Mutating a nanobody against Trichinella ENY2

The target is the transcription and mRNA export factor ENY2 from Trichinella: MSNRITDNIEKRLIETGERERLTELLRSLLRSSNWAEKVREECLKIIQRDGIDGITVETVVTEILPTARRLVPESIKRQLLEQLQQFCEEETE

The starting nanobody, numbered sequentially along its chain: QVQLQESGGGLVQAGGSLRLSCAASGSTSGILFMGWYRQAPGKEREFVAGILSNGGLLYADSVKGRFTISRDNAKNTVYLQMNSLKPEDTAVYYCAVLVLDLDVGPPIRVSINQYWGQGTQVTVSS

All structures and binding outcomes here are computed predictions, not measurements.

What happens with Gly56→Asn, at a nanobody position in CDR2 that only grazes the target's Gln48? The candidate ties in silico with the starting design, which remains the incumbent. Asparagine also just brushes Gln48, so its amide apparently finds no useful partner.

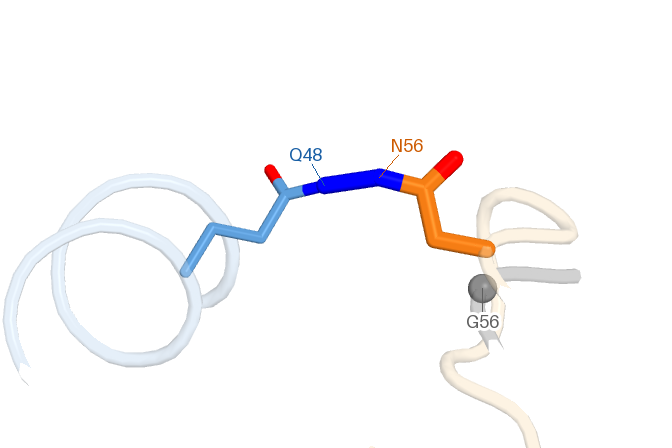
Gly56→Asn beside the target's Gln48, with the old side chain in gray, the new one in orange and target residues in blue. Throughout, dashed lines are the polar contacts of just the one model drawn; the discussion ignores those that don't recur across predictions.

How does the much bulkier Gly56→Trp fare at the same spot near Gln48? It too finishes level with the incumbent and is not kept. The indole ring does rest against Gln48, but covering a flexible polar side chain at the edge of the interface probably earns little.

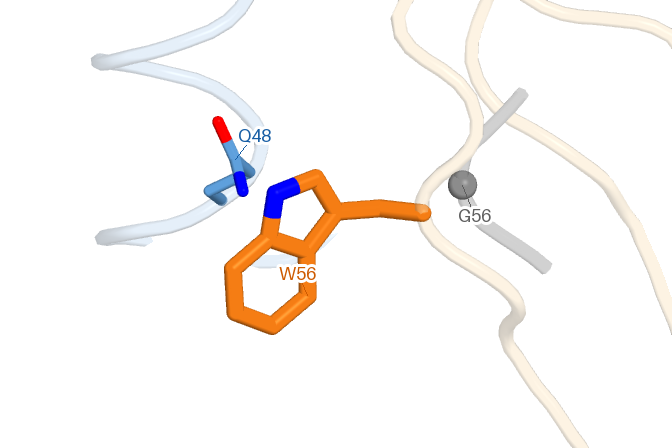
Gly56→Trp with the target's Gln48.

What follows from combining Leu32→Tyr in CDR1 with Leu102→Arg, Asp103→Leu and Ile112→Glu in CDR3? Leu32 lies against the target's Arg40, Cys43, Leu44 and Ile47, and Leu102 against Trp35, Ala36 and Val39. Asp103 forms a salt bridge with the target's Arg27, while Ile112 covers Val57, Val60 and Val61. The candidate underperforms the incumbent by a wide margin in silico, and no reliable binding arrangement emerges. Placing charges on two hydrophobic patches is a plausible cause, though no mutation can be blamed individually.

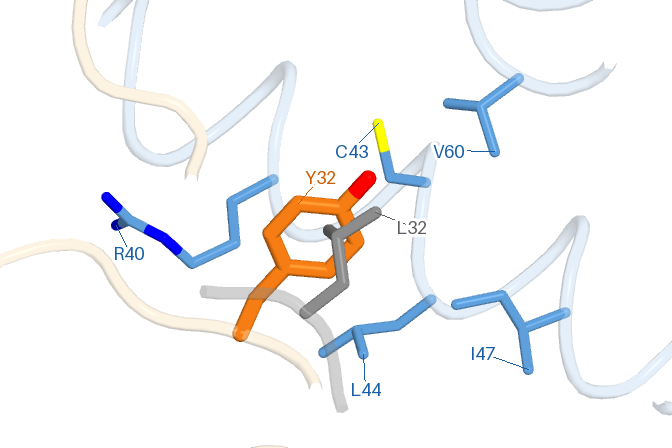
Leu32→Tyr among the target's Arg40, Cys43, Leu44, Ile47 and Val60.

What does Asp103→His do alone, given the aspartate's salt bridge to the target's Arg27? It outperforms the starting design in silico and becomes the incumbent. The histidine makes no lasting contact with the target, so the contacts do not explain the gain. An exposed salt bridge may barely repay the cost of stripping water from its charges, or histidine may suit the loop's shape better.

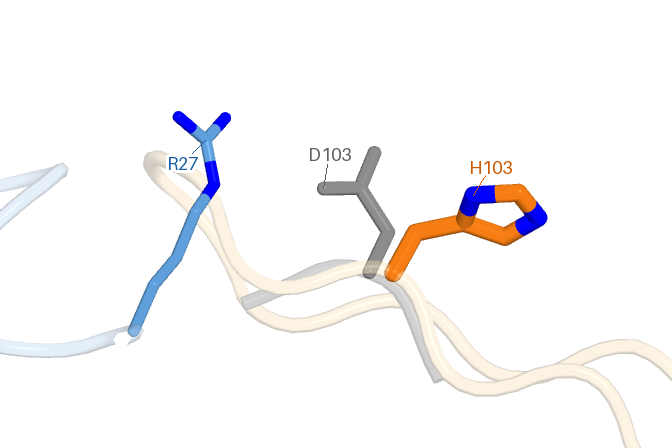
Asp103→His near the target's Arg27.

Does Ile31→Leu matter in CDR1, where the isoleucine lightly touches the target's Arg40? In silico the result is a draw, and the incumbent keeps Ile31. The leucine variant makes a backbone hydrogen bond to Arg40, but such a bond needs no particular side chain and brings no evident benefit here.

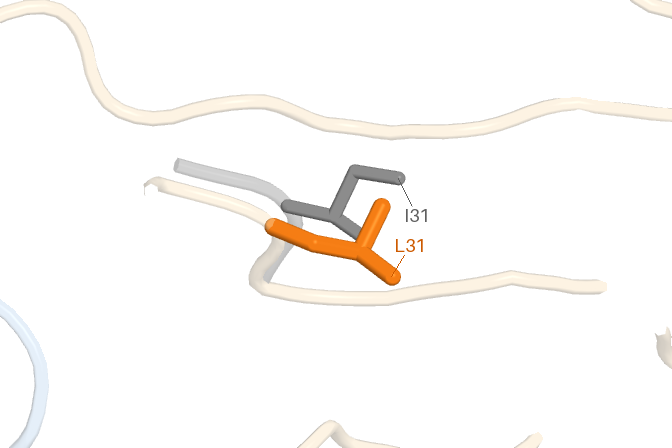
Ile31→Leu, with no target residue close enough to be drawn.

What about Leu58→Phe in CDR2, where the incumbent's leucine only skims the target's Ile47? This candidate outperforms in silico and takes over, carrying His103 with it. The phenylalanine settles against the target's Gly51 and Ile52, and the nanobody's Ile31 gains a backbone hydrogen bond to Arg40. Glycine leaves the target's backbone exposed, and a flat ring probably covers that surface and the neighboring isoleucine more fully than leucine can.

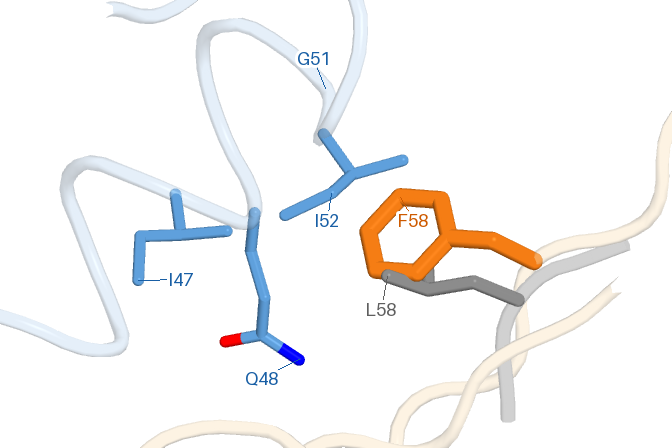
Leu58→Phe with the target's Ile47, Gln48, Gly51 and Ile52.

How is Ile108→Lys received? This CDR3 isoleucine leans on the target's Trp35 and Arg69, and its backbone hydrogen-bonds to Arg69. The mutation underperforms the incumbent in silico and is dropped. Lysine keeps no stable hold on the target, and the backbone bond goes too. A positive charge is probably unwelcome beside arginine, and a flexible chain is a poor substitute for a compact hydrophobic one against tryptophan.

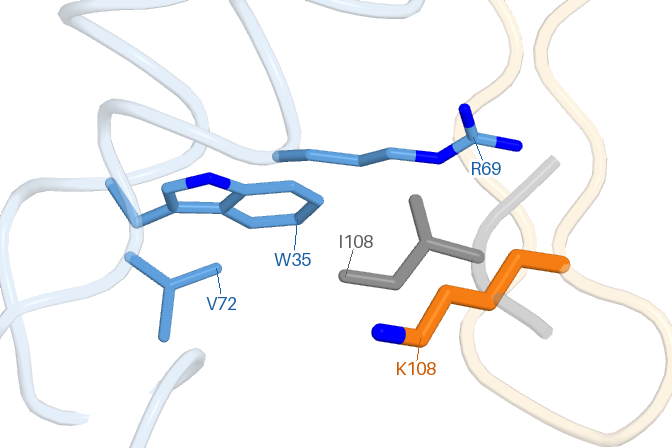
Ile108→Lys with the target's Trp35, Arg69 and Val72.

What is the effect of Ile112→Pro, replacing the CDR3 side chain that covers the target's Val57, Val60 and Val61? The candidate underperforms severely in silico. Proline meets Ile55 and Val60 but gives up the other valines. Farther off, the nanobody's Ile31 and Ser53 lose their hydrogen bonds to Arg40, and its Leu32 leaves Cys43. The short, rigid ring likely both underfills the valine patch and bends the loop, shifting the nanobody's seating.

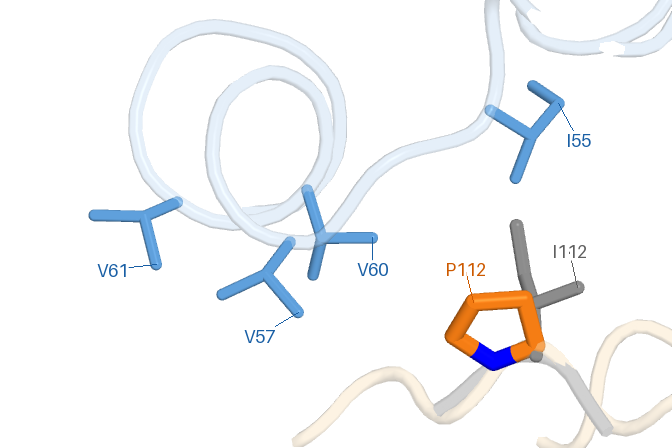
Ile112→Pro with the target's Ile55, Val57, Val60 and Val61.

How do Ser29→Thr, Leu98→Tyr, Gly105→Arg and Ile112→Asn work together? Ser29 in CDR1 grazes the target's Arg40. In CDR3, Leu98 brushes Ile52 and Val57, Gly105 brushes Thr23 and Arg27, and Ile112 sits on the valine patch. In silico the set underperforms the incumbent heavily. Thr29 still only grazes Arg40, Tyr98 presses on Ile52, and Arg105 reaches Thr23 and forms a salt bridge with Glu20. However, Asn112 loses Val60, and the nanobody's Leu32, Ser53 and Leu100 let go of Ile47, Arg40 and Val39, respectively. A polar amide among valines is a reasonable suspect, although its effect is not isolated.

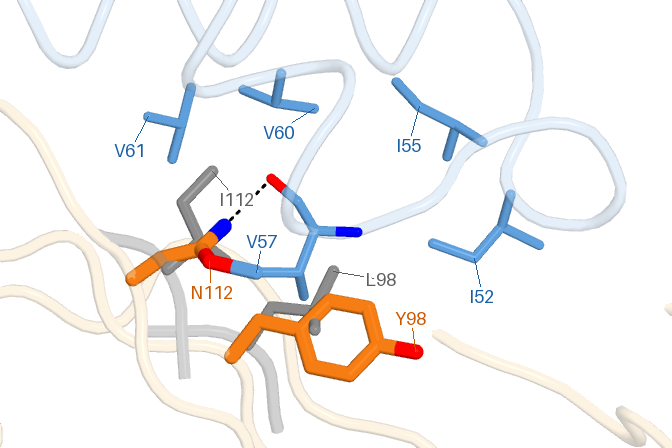
Ile112→Asn and Leu98→Tyr with the target's Ile52, Ile55, Val57, Val60 and Val61.

What comes of Ile31→Leu joined by Pro107→Ala, Arg109→Lys and Asn113→Tyr in CDR3? Ile31 now hydrogen-bonds through its backbone to the target's Arg40, Pro107 and Arg109 lightly touch the target's Arg69 and Leu65, and Asn113 has no regular partner there. The combination outperforms the incumbent in silico, and all four mutations are carried forward. Leu31 keeps the backbone bond, none of the three new CDR3 residues holds on to the target, and the nanobody's Ser53 gains contact with Leu44. These contacts hardly account for the improvement, which may come from loop shape. Ile31→Leu was neutral in an earlier background, and no single mutation can take the credit.

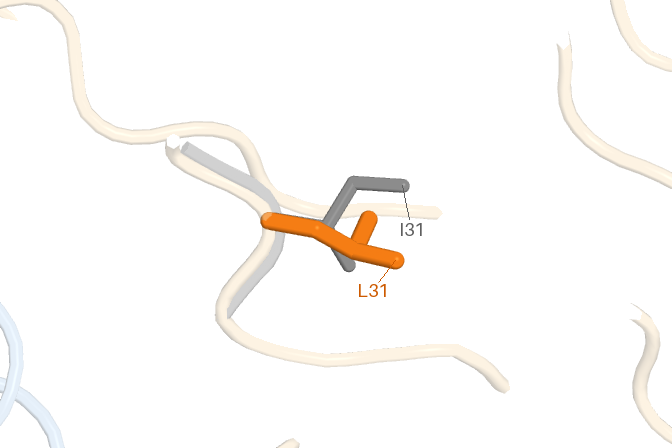
Ile31→Leu, shown without target residues because none lies near enough.

What does Ser111→Pro change, when this CDR3 serine makes only glancing contact with the target's Val61? It underperforms the new incumbent drastically in silico. Proline touches Val61 just as lightly, but the nanobody's Ile108 loses its backbone hydrogen bond to Arg69. Proline lacks an amide hydrogen and restricts backbone angles, so it probably distorts the stretch that presents Ile108, Val110 and Ile112. A residue can matter while making almost no contact.

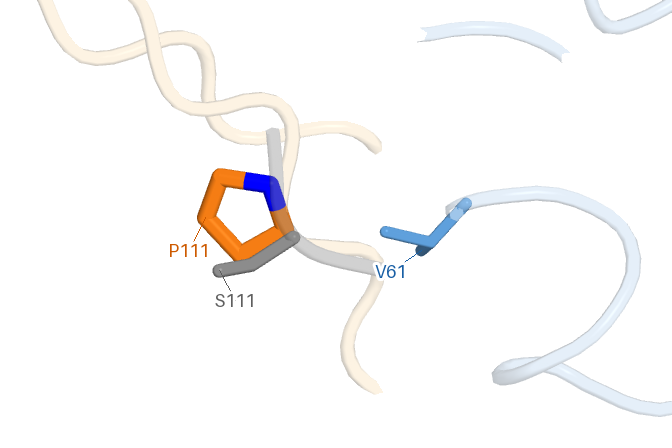
Ser111→Pro beside the target's Val61.

Where do Leu32→Pro, Leu52→Tyr, Val104→Ala and Ile108→Val lead? Leu32 covers the target's helix from Arg40 to Ile47, and Leu52 in CDR2 meets Leu44, Ile47 and Gln48. Val104 in CDR3 nestles among Leu26, Arg27, Leu30 and Trp35, with a backbone hydrogen bond to Arg27, while Ile108 holds Trp35 and Arg69. The candidate underperforms the incumbent badly in silico, and its placement on the target is too uncertain to read contacts from. Shrinking both side chains that flank Trp35 while reshaping CDR1 and CDR2 likely removes too much fit, but the individual costs are unknown.

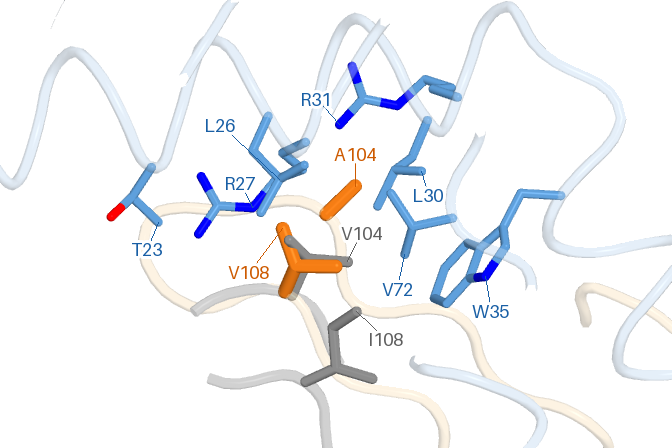
Val104→Ala and Ile108→Val, overlaid on the earlier design's pose, with target residues including Leu26, Arg27, Leu30, Trp35 and Val72.

How does a candidate with Phe58→Leu, Gly105→Asp, Ile108→Leu and Lys109→Leu compare? Phe58 covers the target's Gly51 and Ile52, Gly105 skims Thr23, Leu26 and Arg27, Ile108 engages Trp35 and Arg69, and Lys109 has no persistent contact. In silico it underperforms by a large margin. Leu58 retains Ile52 but not Gly51, Asp105 meets Thr23, Leu108 preserves the isoleucine's contacts and adds Ala68, and Leu109 stays clear of the target. The nanobody's Ser53 slips off Leu44. Undoing the helpful phenylalanine probably contributes, and the loop may need glycine's flexibility at 105, but the contacts explain so large a drop only in part.

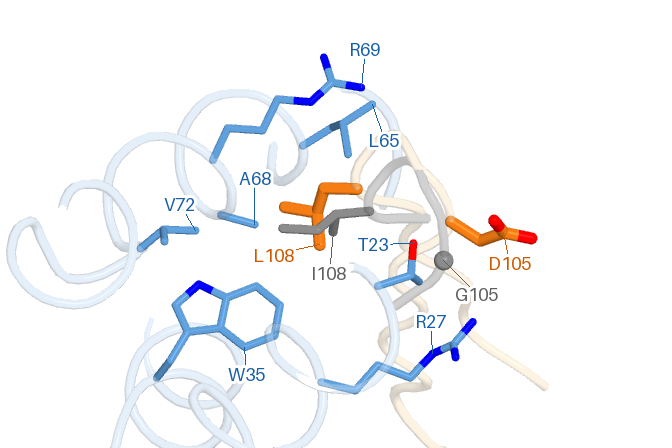
Ile108→Leu and Gly105→Asp with target residues including Thr23, Arg27, Trp35, Ala68 and Arg69.

What results from Leu100→Ala, at a CDR3 leucine lying against the target's Val39, Arg40 and Cys43? The mutation underperforms the incumbent in silico. Alanine merely grazes Arg40, the nanobody's Leu31 and Ser53 lose their hydrogen bonds to that arginine, and Ser53 also leaves Leu44. Leucine seems both to fill a hydrophobic space and to help position Arg40 for its other partners.

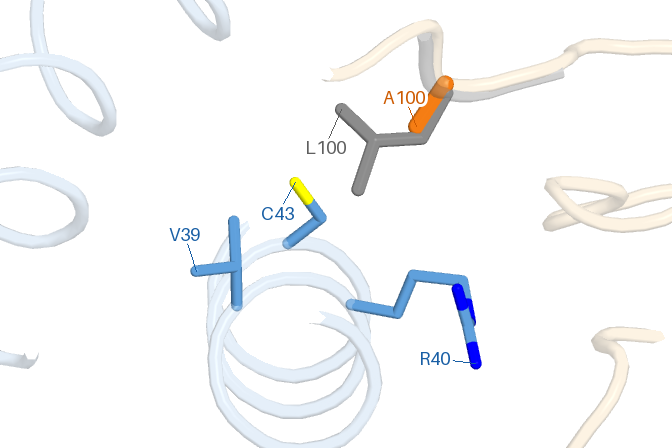
Leu100→Ala with the target's Val39, Arg40 and Cys43.

And how does Leu102→Asp fare, where the leucine rests on the target's Trp35, Ala36 and Val39? This one underperforms in silico as well. Aspartate keeps only Trp35, while the nanobody's Val104 loses that tryptophan and its Ser53 loses Leu44. The patch is nonpolar, so a carboxylate probably pays for shedding water and gets nothing in return.

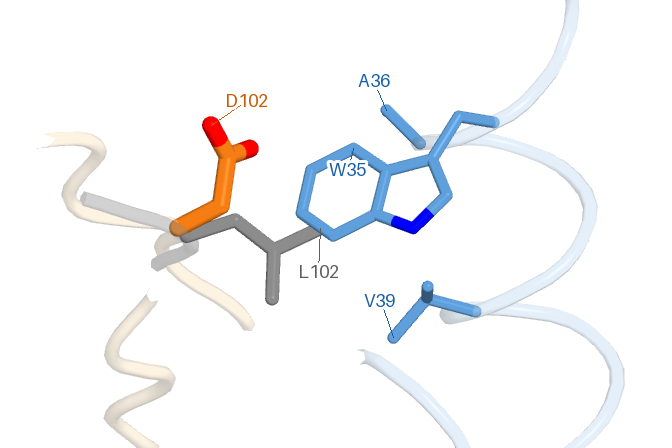
Leu102→Asp with the target's Trp35, Ala36 and Val39.

What does Leu100→Tyr do in the space bounded by the target's Val39, Arg40 and Cys43? It underperforms the incumbent sharply in silico. Tyrosine stays against Arg40 and hydrogen-bonds to the backbone of Ala36, but it abandons Val39 and Cys43, and the nanobody's Ser53 parts from Leu44. Taken with the alanine result, this suggests a site sized for leucine, which a methyl group underfills and a rigid ring cannot enter properly.

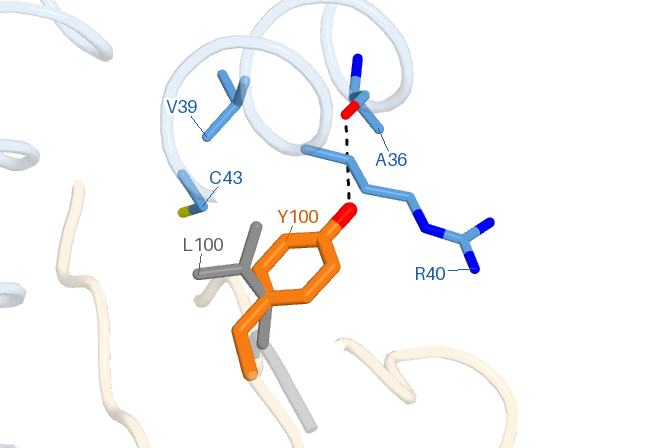
Leu100→Tyr with the target's Ala36, Val39, Arg40 and Cys43.

What happens when Leu32→Met and Phe33→His in CDR1 accompany Leu52→Tyr and Gly56→Ser in CDR2? Leu32 contacts the target's Arg40, Cys43, Leu44 and Ile47, Phe33 contacts Ile52, Leu52 contacts Leu44, Ile47 and Gln48, and Gly56 grazes Gln48. The candidate greatly underperforms in silico, and the incumbent stands. Met32, His33 and Ser56 keep their predecessors' partners, but Tyr52 loses Ile47, which the nanobody's Leu98 picks up. Phe58 comes away from Gly51 and Ile52, and Ser53 from Leu44. More polar rings at 33 and 52 may unsettle this hydrophobic cluster, though neither is tested alone.

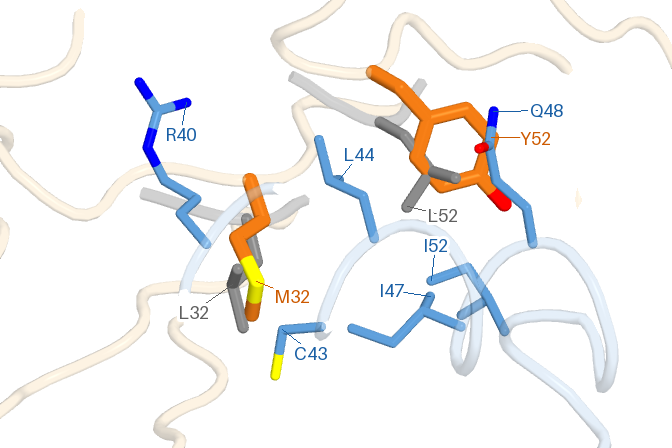
Leu32→Met and Leu52→Tyr with the target's Arg40, Cys43, Leu44, Ile47, Gln48 and Ile52.

The best design overall carries Ile31→Leu, Leu58→Phe, Asp103→His, Pro107→Ala, Arg109→Lys and Asn113→Tyr. It far outperforms the starting nanobody in silico, and its interface is predicted with confidence.

Its sequence is: QVQLQESGGGLVQAGGSLRLSCAASGSTSGLLFMGWYRQAPGKEREFVAGILSNGGLFYADSVKGRFTISRDNAKNTVYLQMNSLKPEDTAVYYCAVLVLDLHVGPAIKVSIYQYWGQGTQVTVSS

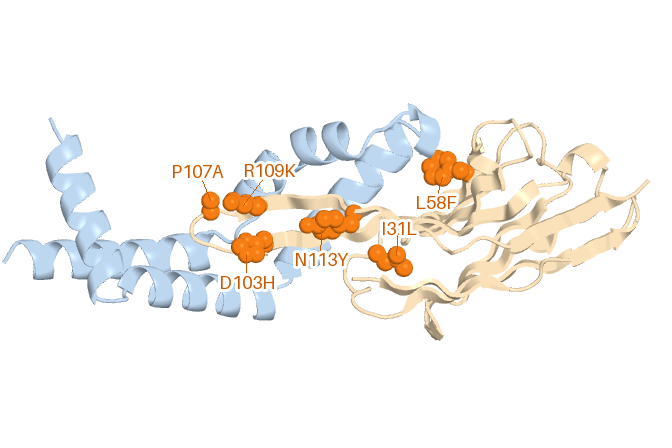
The whole final complex, with the target in pale blue, the nanobody in pale orange and the side chains that differ from the start as orange spheres.

The predictions favor a binder that lays well-fitted hydrophobic side chains along ENY2's helices. In CDR3, that means leucine at 100 against the target's Val39 and Cys43, leucine at 102 and isoleucine at 108 around Trp35, and isoleucine at 112 on the valine patch. Val104 and Val110 extend this surface, though neither is mutated alone. The nanobody's Leu32 and Leu52 cover the target's Leu44 and Ile47, while Phe33, framework Phe47 and Phe58 gather around Ile52, with the aromatic ring preferred to leucine at 58. Hydrogen bonds to the target's Arg27, Arg40 and Arg69, mostly from the nanobody's backbone, complete the interface.

The predictions also favor histidine over aspartate at 103 and tolerate both small and large residues at 56. They argue against aspartate at 102, lysine at 108, proline at 111 or 112, and a much smaller or bulkier residue at 100. Above all, they disfavor trading snug hydrophobic contact for a new hydrogen bond or salt bridge.